The target is a GIY-YIG nuclease family protein from Nevskiaceae.

Target sequence: MPDSPAPAPWYVYMLECTGDLLYTGVTPDVAQRFEKHRSGRGAAFTRINPPLRVLAALACENRSAALKAEAALKKRRRPAKLAWVRENPWPT

Starting nanobody, numbered sequentially along the chain: QVQLQESGGGLVQAGGSLRLSCAASGHTFSTYYMGWFRQAPGKEREFVGAINRKGDRTSYADSVKDRFTISRDNAKNTVYLEMNNLKPEDTAVYYCAAFDVLQLSDDPEDSVAYWGQGTQVTVSS

Predicted starting complex, target first:
Amino acid sequence: MPDSPAPAPWYVYMLECTGDLLYTGVTPDVAQRFEKHRSGRGAAFTRINPPLRVLAALACENRSAALKAEAALKKRRRPAKLAWVRENPWPT
Amino acid sequence: QVQLQESGGGLVQAGGSLRLSCAASGHTFSTYYMGWFRQAPGKEREFVGAINRKGDRTSYADSVKDRFTISRDNAKNTVYLEMNNLKPEDTAVYYCAAFDVLQLSDDPEDSVAYWGQGTQVTVSS
Repeated sequence: MPDSPAPAPWYVYMLECTGDLLYTGVTPDVAQRFEKHRSGRGAAFTRINPPLRVLAALACENRSAALKAEAALKKRRRPAKLAWVRENPWPT
Repeated sequence: QVQLQESGGGLVQAGGSLRLSCAASGHTFSTYYMGWFRQAPGKEREFVGAINRKGDRTSYADSVKDRFTISRDNAKNTVYLEMNNLKPEDTAVYYCAAFDVLQLSDDPEDSVAYWGQGTQVTVSS
């Protein structure tokens, strides 16, 4: 067995939520994070607008890289967010 | 632009109640989610709760759940925070916030488009 496994990637991801809303976040485990959101244990806004599905995710080298990517992504206008979704399908 | 002004803060004894109001002026109050944050001395500002456009869905921080209630009156461009069973730990400056629903993320502060000026709430033992 490897003694020094490679660090797990972090993801920037996007959800479709009720009310036709888009939600961004970062996580080391997209499926687990989605289930937290769906169960009402995820975040303030996904308790108000529950998630419908994961639209997209992009693997990043580490948490800092994912946070930088998330910051840039959440500022995009909706058409650019949807272009990013088409470019970054999940699961791949 | 939206301008937000809180009122209703003050000194209250532990176990007491207080209602904060936040009057909004400017365009399109009814298109924003609204909410409250607080900042105690020497601590980071923390999320208290949020309410959707219609006023029929809310979310609260665990520390205030079941004691605090957010409501809104879109005809009066006003959001409210009803605080019950107050504790000394609730002492803080309370800020009204308007959220940009196009930028929702895990950290609610990142979604804030407009902040109020803040109102002091002090809970004595």

All structures and outcomes here come from computed predictions, and no affinity was measured.

## Candidate 1: V101W/L104W

In the binder's CDR3, V101 rested on target L21, while L104 lay against F45 and made a backbone-to-backbone hydrogen bond with T24. Scored against the target, V101W/L104W showed a large loss in predicted affinity. No reliable pose emerged, perhaps because two indole rings were too bulky here. The starting design remained the running best.

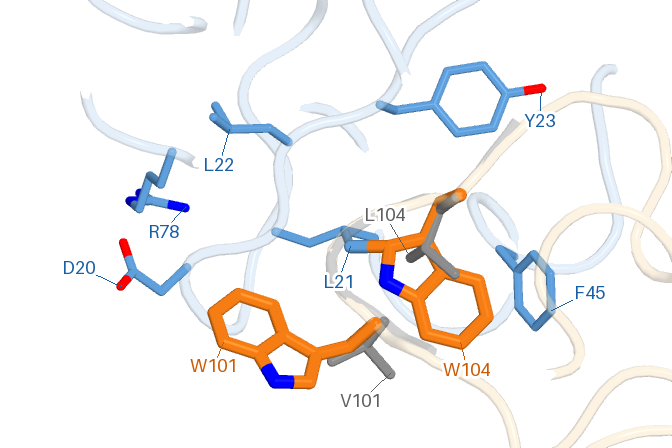
V101W/L104W near target L21, Y23 and F45, with old side chains gray, new ones orange and target residues blue. These views use one predicted model apiece and draw its polar contacts as dashes; some don't hold up in repeat predictions, and the text doesn't count them.

## Candidate 2: Y33R/P108T

Binder Y33, in CDR1, contacted target F45, I48 and N49 and hydrogen-bonded to N49; P108, in CDR3, also touched F45. Introducing Y33R/P108T severely compromised the computed affinity. The binder could not be placed with confidence. Trading two rings for polar side chains plausibly left F45 poorly covered.

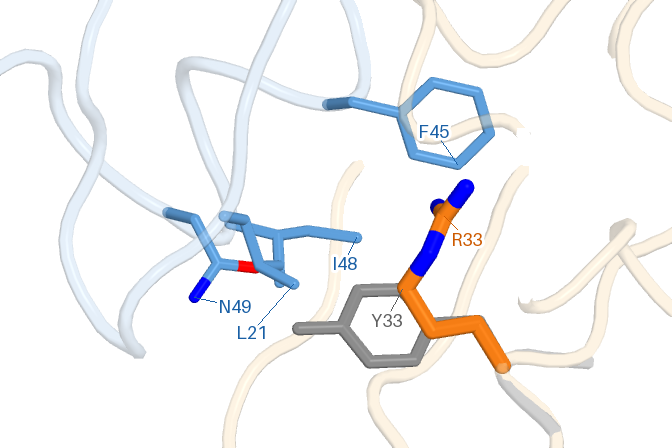
Y33R laid onto the earlier pose, near target F45, I48 and N49.

## Candidate 3: Y33I/S111N

This candidate replaced Y33 along with CDR3's S111, another neighbor of target F45. Y33I/S111N underperformed the running best in the prediction. Both new residues still reached F45, and I33 kept I48, but the N49 hydrogen bond was gone and contacts around binder S59 rearranged. Hydrophobic contact alone may not replace the tyrosine.

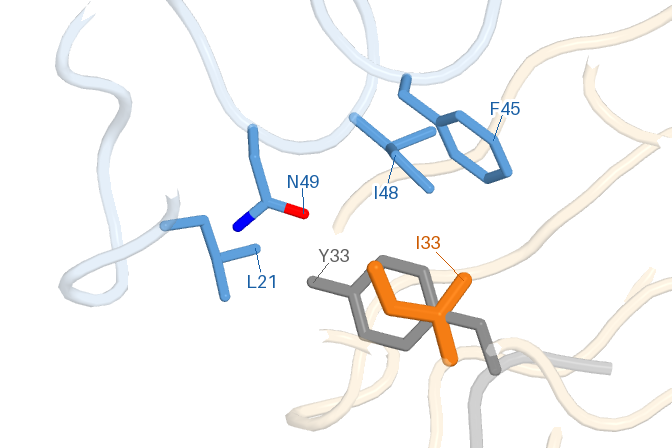
Y33I beside target F45, I48 and N49.

## Candidate 4: Y33T/I51V

Here Y33 changed together with CDR2's I51, which only grazed target I48. The modelling suggested that Y33T/I51V was strongly unfavorable to binding. It gave no trustworthy pose. Threonine was probably too short to span the tyrosine's partners, though I51V may have contributed.

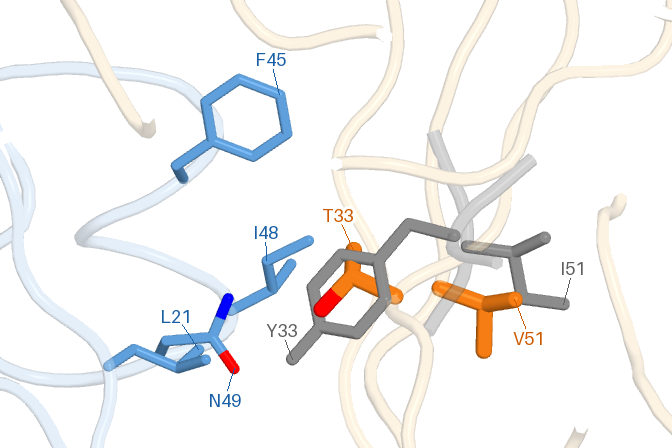
Y33T/I51V near target F45, I48 and N49.

## Candidate 5: L102W/Q103G

In CDR3, L102 hydrogen-bonded to target K81 through its backbone, and Q103 brushed K74 and K81. The predicted interaction suffered with L102W/Q103G. W102 kept the K81 bond, leaned on R78 and bonded to the D20 backbone, and binder S105 gained K74. Farther away, binder S59 and Y60 lost their hold on target R47, which may have outweighed those gains.

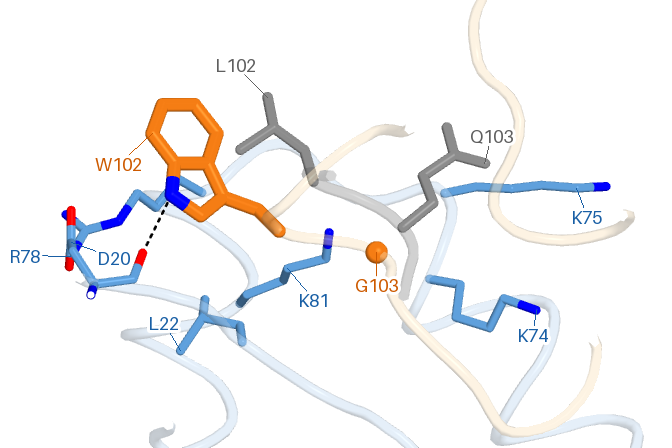
L102W/Q103G among target D20, K74, R78 and K81.

## Candidate 6: S59R/S105E

CDR2's S59 sat against target A44, R47 and I48, hydrogen-bonding to the A44 backbone. CDR3's S105 lay loosely beside Y23, T24, F45, E70 and K74. The S59R/S105E variant was predicted to be a much weaker binder than the running best. With no dependable pose, one can only suspect repulsion: arginine near target R47, glutamate near E70.

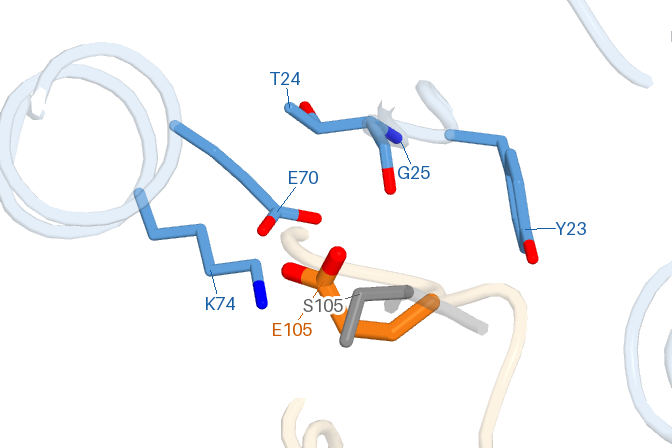
S105E near target T24, E70 and K74.

## Candidate 7: T58E/L104V

Binder T58, in CDR2, scarcely reached target I48, whereas L104 engaged T24 and F45. T58E/L104V brought a loss in computed affinity, with E58 finding no steady partner. V104 touched Y23 and F45, but its backbone bonded to K74 in place of T24, and binder P108 left F45. A short, β-branched residue may fit poorly against this target strand.

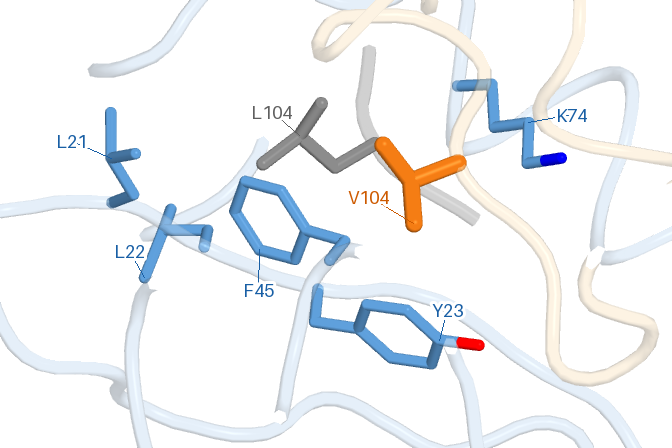
L104V beside target Y23, F45 and K74.

## Candidate 8: F99L/L104D

CDR3's F99 and L104 both pressed against target F45. Introduced into the binder, F99L/L104D left the predicted affinity badly compromised. No convincing complex formed in the model. Removing an aromatic ring while putting a carboxylate beside F45 would be expected to spoil hydrophobic packing.

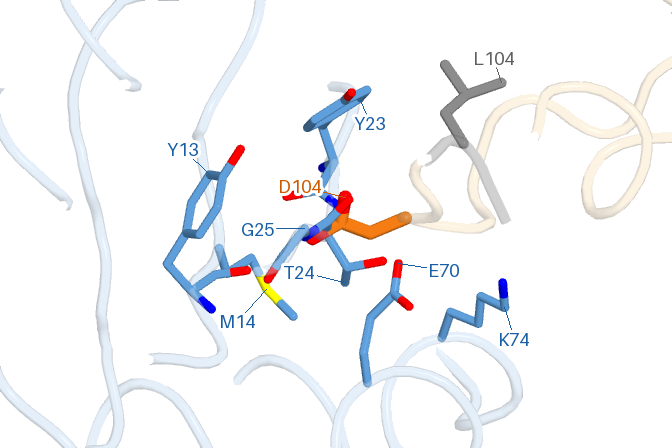
L104D laid onto the earlier pose, near target Y23, T24 and E70.

## Candidate 9: L102G/L104M

Binder L102 held target K81 through its backbone alone, while L104 used its backbone for T24 and its side chain for F45. L102G/L104M outperformed the running best in the prediction and replaced it. G102 preserved the K81 bond, and M104 kept T24 and F45 while adding L21 and Y23. Flexible, unbranched methionine probably fitted this hydrophobic surface better, although glycine may also have helped.

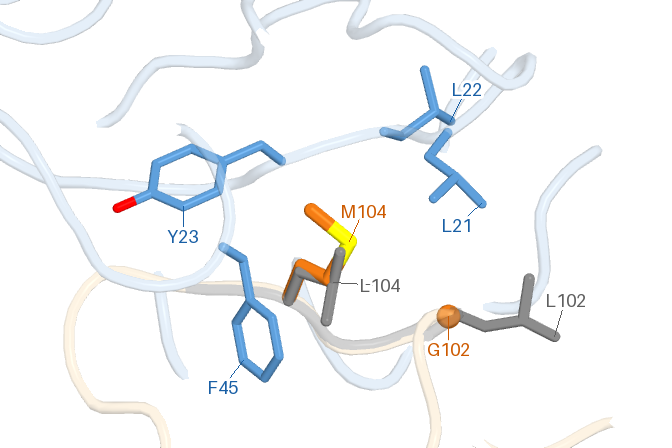
L102G/L104M with target L21, L22, Y23 and F45.

## Candidate 10: Y33M/T58R

On the new background, this pair replaced binder Y33, the partner of target F45, I48 and N49, and the peripheral T58. Y33M/T58R appeared unfavorable to binding in the model. R58 merely skimmed I48. Like isoleucine, M33 kept F45 and I48 but lost N49, and binder S59's contacts rearranged, again suggesting a role for the tyrosine's ring and hydroxyl.

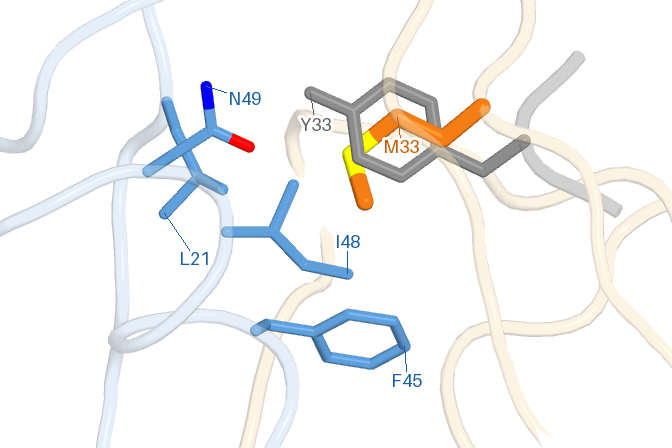
Y33M beside target F45, I48 and N49.

## Candidate 11: S105L/D106V

Binder S105 made only glancing contacts, but its CDR3 neighbor D106 hydrogen-bonded to target Y23 through both backbone and side chain and formed a salt bridge with target R33. The computed interaction suffered greatly with S105L/D106V. The pose became uncertain. Valine can make neither side-chain interaction, so losing the aspartate was the likelier cause.

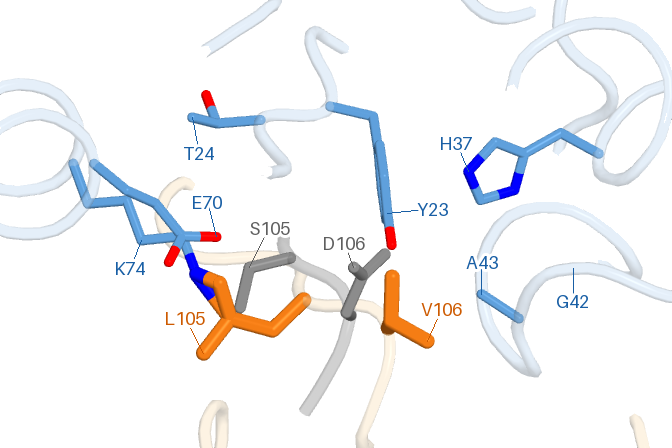
S105L/D106V near target Y23, T24, H37 and K74.

## Candidate 12: A50L/S59T

In CDR2, A50 hardly reached target I48, and S59 lay against A44, R47 and I48. The A50L/S59T variant was a stronger predicted binder than the running best and was carried forward. L50 contacted A44, F45 and I48, while T59 kept A44 and I48 and hydrogen-bonded to R47. Binder N52, Y60 and P108 each lost a contact, but filling the space beside this helix with leucine probably compensated.

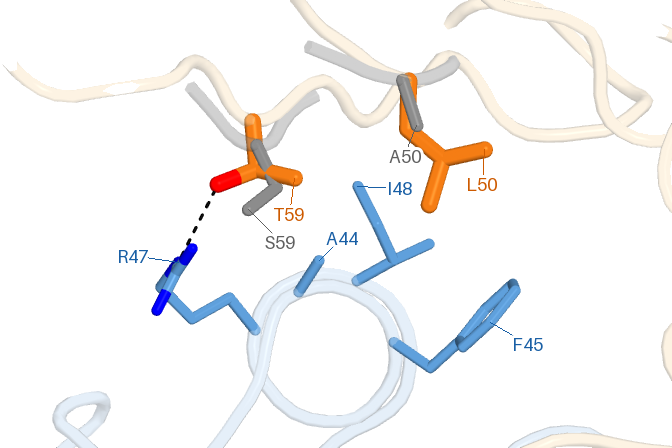
A50L/S59T against target A44, F45, R47 and I48.

## Candidate 13: R57T/S105Y

CDR2's R57 lay on target I48 and hydrogen-bonded to the backbones of R47 and I48; binder S105 was still only loosely engaged. R57T/S105Y showed a loss in predicted affinity. Y105 settled on T24 and K74, and binder M104 gained C17 and a backbone bond with L22. However, G102 lost K81, and T57 kept only the I48 packing, presumably being too short for arginine's hydrogen bonds.

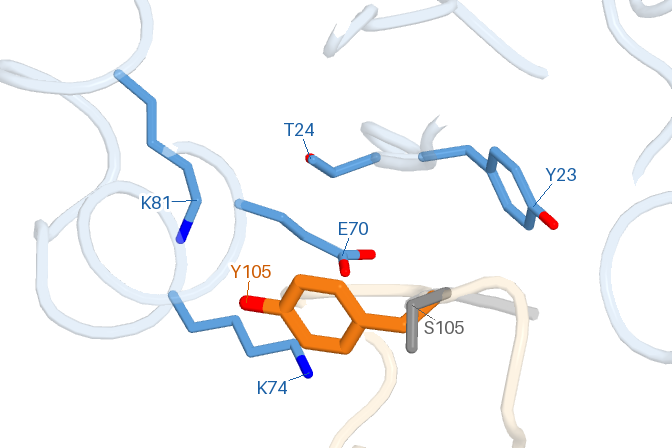
S105Y beside target T24, K74 and K81.

## Candidate 14: R57T/Q103G

Binder R57, with its bonds to target R47 and I48, was now replaced alongside Q103, which lightly touched K74 and K81. R57T/Q103G sharply compromised the modelled affinity. T57 again lacked the hydrogen bonds, G103 only brushed K74, and binder S105 gained contact with K74. The shared R57T was the natural suspect, though the contacts did not explain the size of the drop.

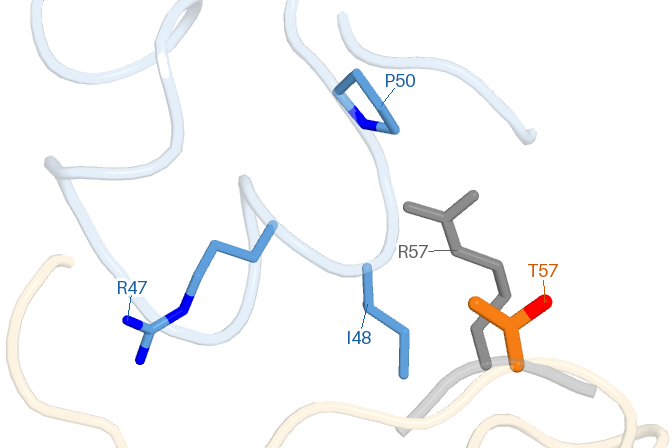
R57T near target R47, I48 and P50.

## Candidate 15: G102N/M104D

Binder G102 bonded to target K81, and M104 covered L21, Y23 and F45 while pairing with the T24 backbone. G102N/M104D fell far below the running best in the prediction. The pose shifted, N102 lost K81 and D104 retained only Y23. Binder L50 and F99 came off F45, and T59 off A44. As in candidate 8, a charge at 104 seemed ill suited to this hydrophobic patch.

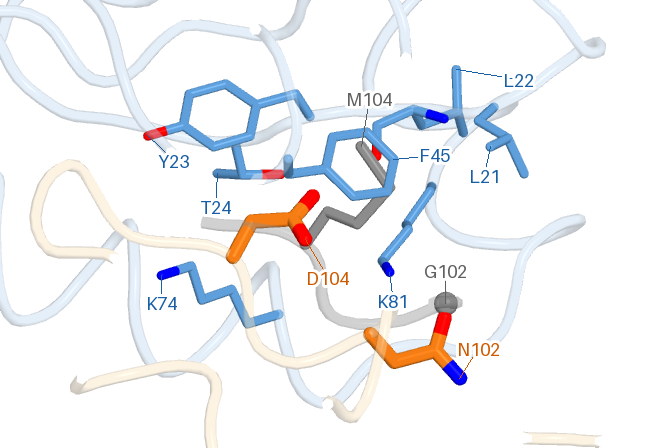
G102N/M104D near target L21, Y23, F45 and K81.

## Candidate 16: Q103G/S105Y

Binder Q103 and S105 both sat near target K74 without engaging it firmly. In the model, Q103G/S105Y appeared favorable to binding, and it became the running best. Y105 lay on T24 and K74 and hydrogen-bonded to K81, which G102 released. Binder V101 gained F45, and M104 gained C17 and backbone pairing with L22. Each mutation had fared worse when paired with R57T, suggesting that losing the arginine was costly, though glycine may also have helped the loop accommodate tyrosine.

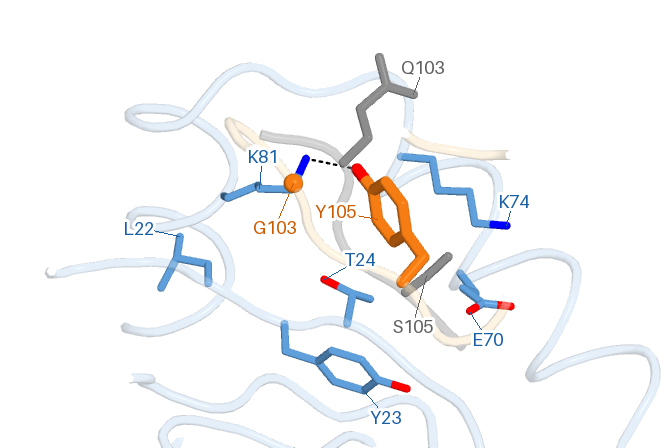
Q103G/S105Y among target L22, T24, K74 and K81.

## What the target wants

The best design overall was candidate 16, carrying A50L/S59T/L102G/Q103G/L104M/S105Y. It was predicted to bind far better than the starting design, with a confidently modelled interface.

Final sequence: QVQLQESGGGLVQAGGSLRLSCAASGHTFSTYYMGWFRQAPGKEREFVGLINRKGDRTTYADSVKDRFTISRDNAKNTVYLEMNNLKPEDTAVYYCAAFDVGGMYDDPEDSVAYWGQGTQVTVSS

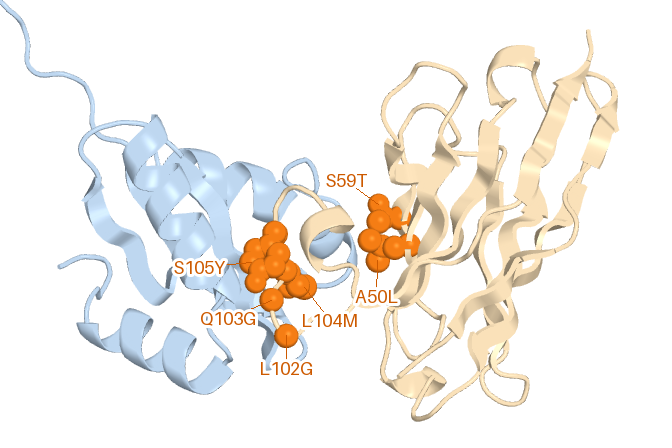
The final complex, with the target pale blue, the binder pale orange and side chains that differ from the start as orange spheres.

The predictions favor a largely hydrophobic enclosure of target F45, formed by binder Y33, L50, F99, V101, M104 and S111. Tyrosine at 33 also supplies a hydrogen bond to N49. Along the same target helix, binder F47 covers A44, and a small residue such as T59 fits against A44, R47 and I48. Arginine at 57 appears worth keeping, although the final model showed only its packing on I48.

At the target's L21–T24 strand, the predictions favor a flexible hydrophobic side chain at 104, with its backbone paired to L22 and T24. Glycines at 102 and 103 suit this arrangement, as does a tyrosine at 105 reaching T24, K74 and K81. Binder D106 and D110 provide salt bridges to target R33 and K74 respectively, though D110 was never varied.

The predictions disfavor replacing Y33, R57 or D106, putting aspartate, valine or tryptophan at 104, and placing like charges beside target R47 or E70. Because every mutation came with a partner, these preferences for individual positions remain inferences.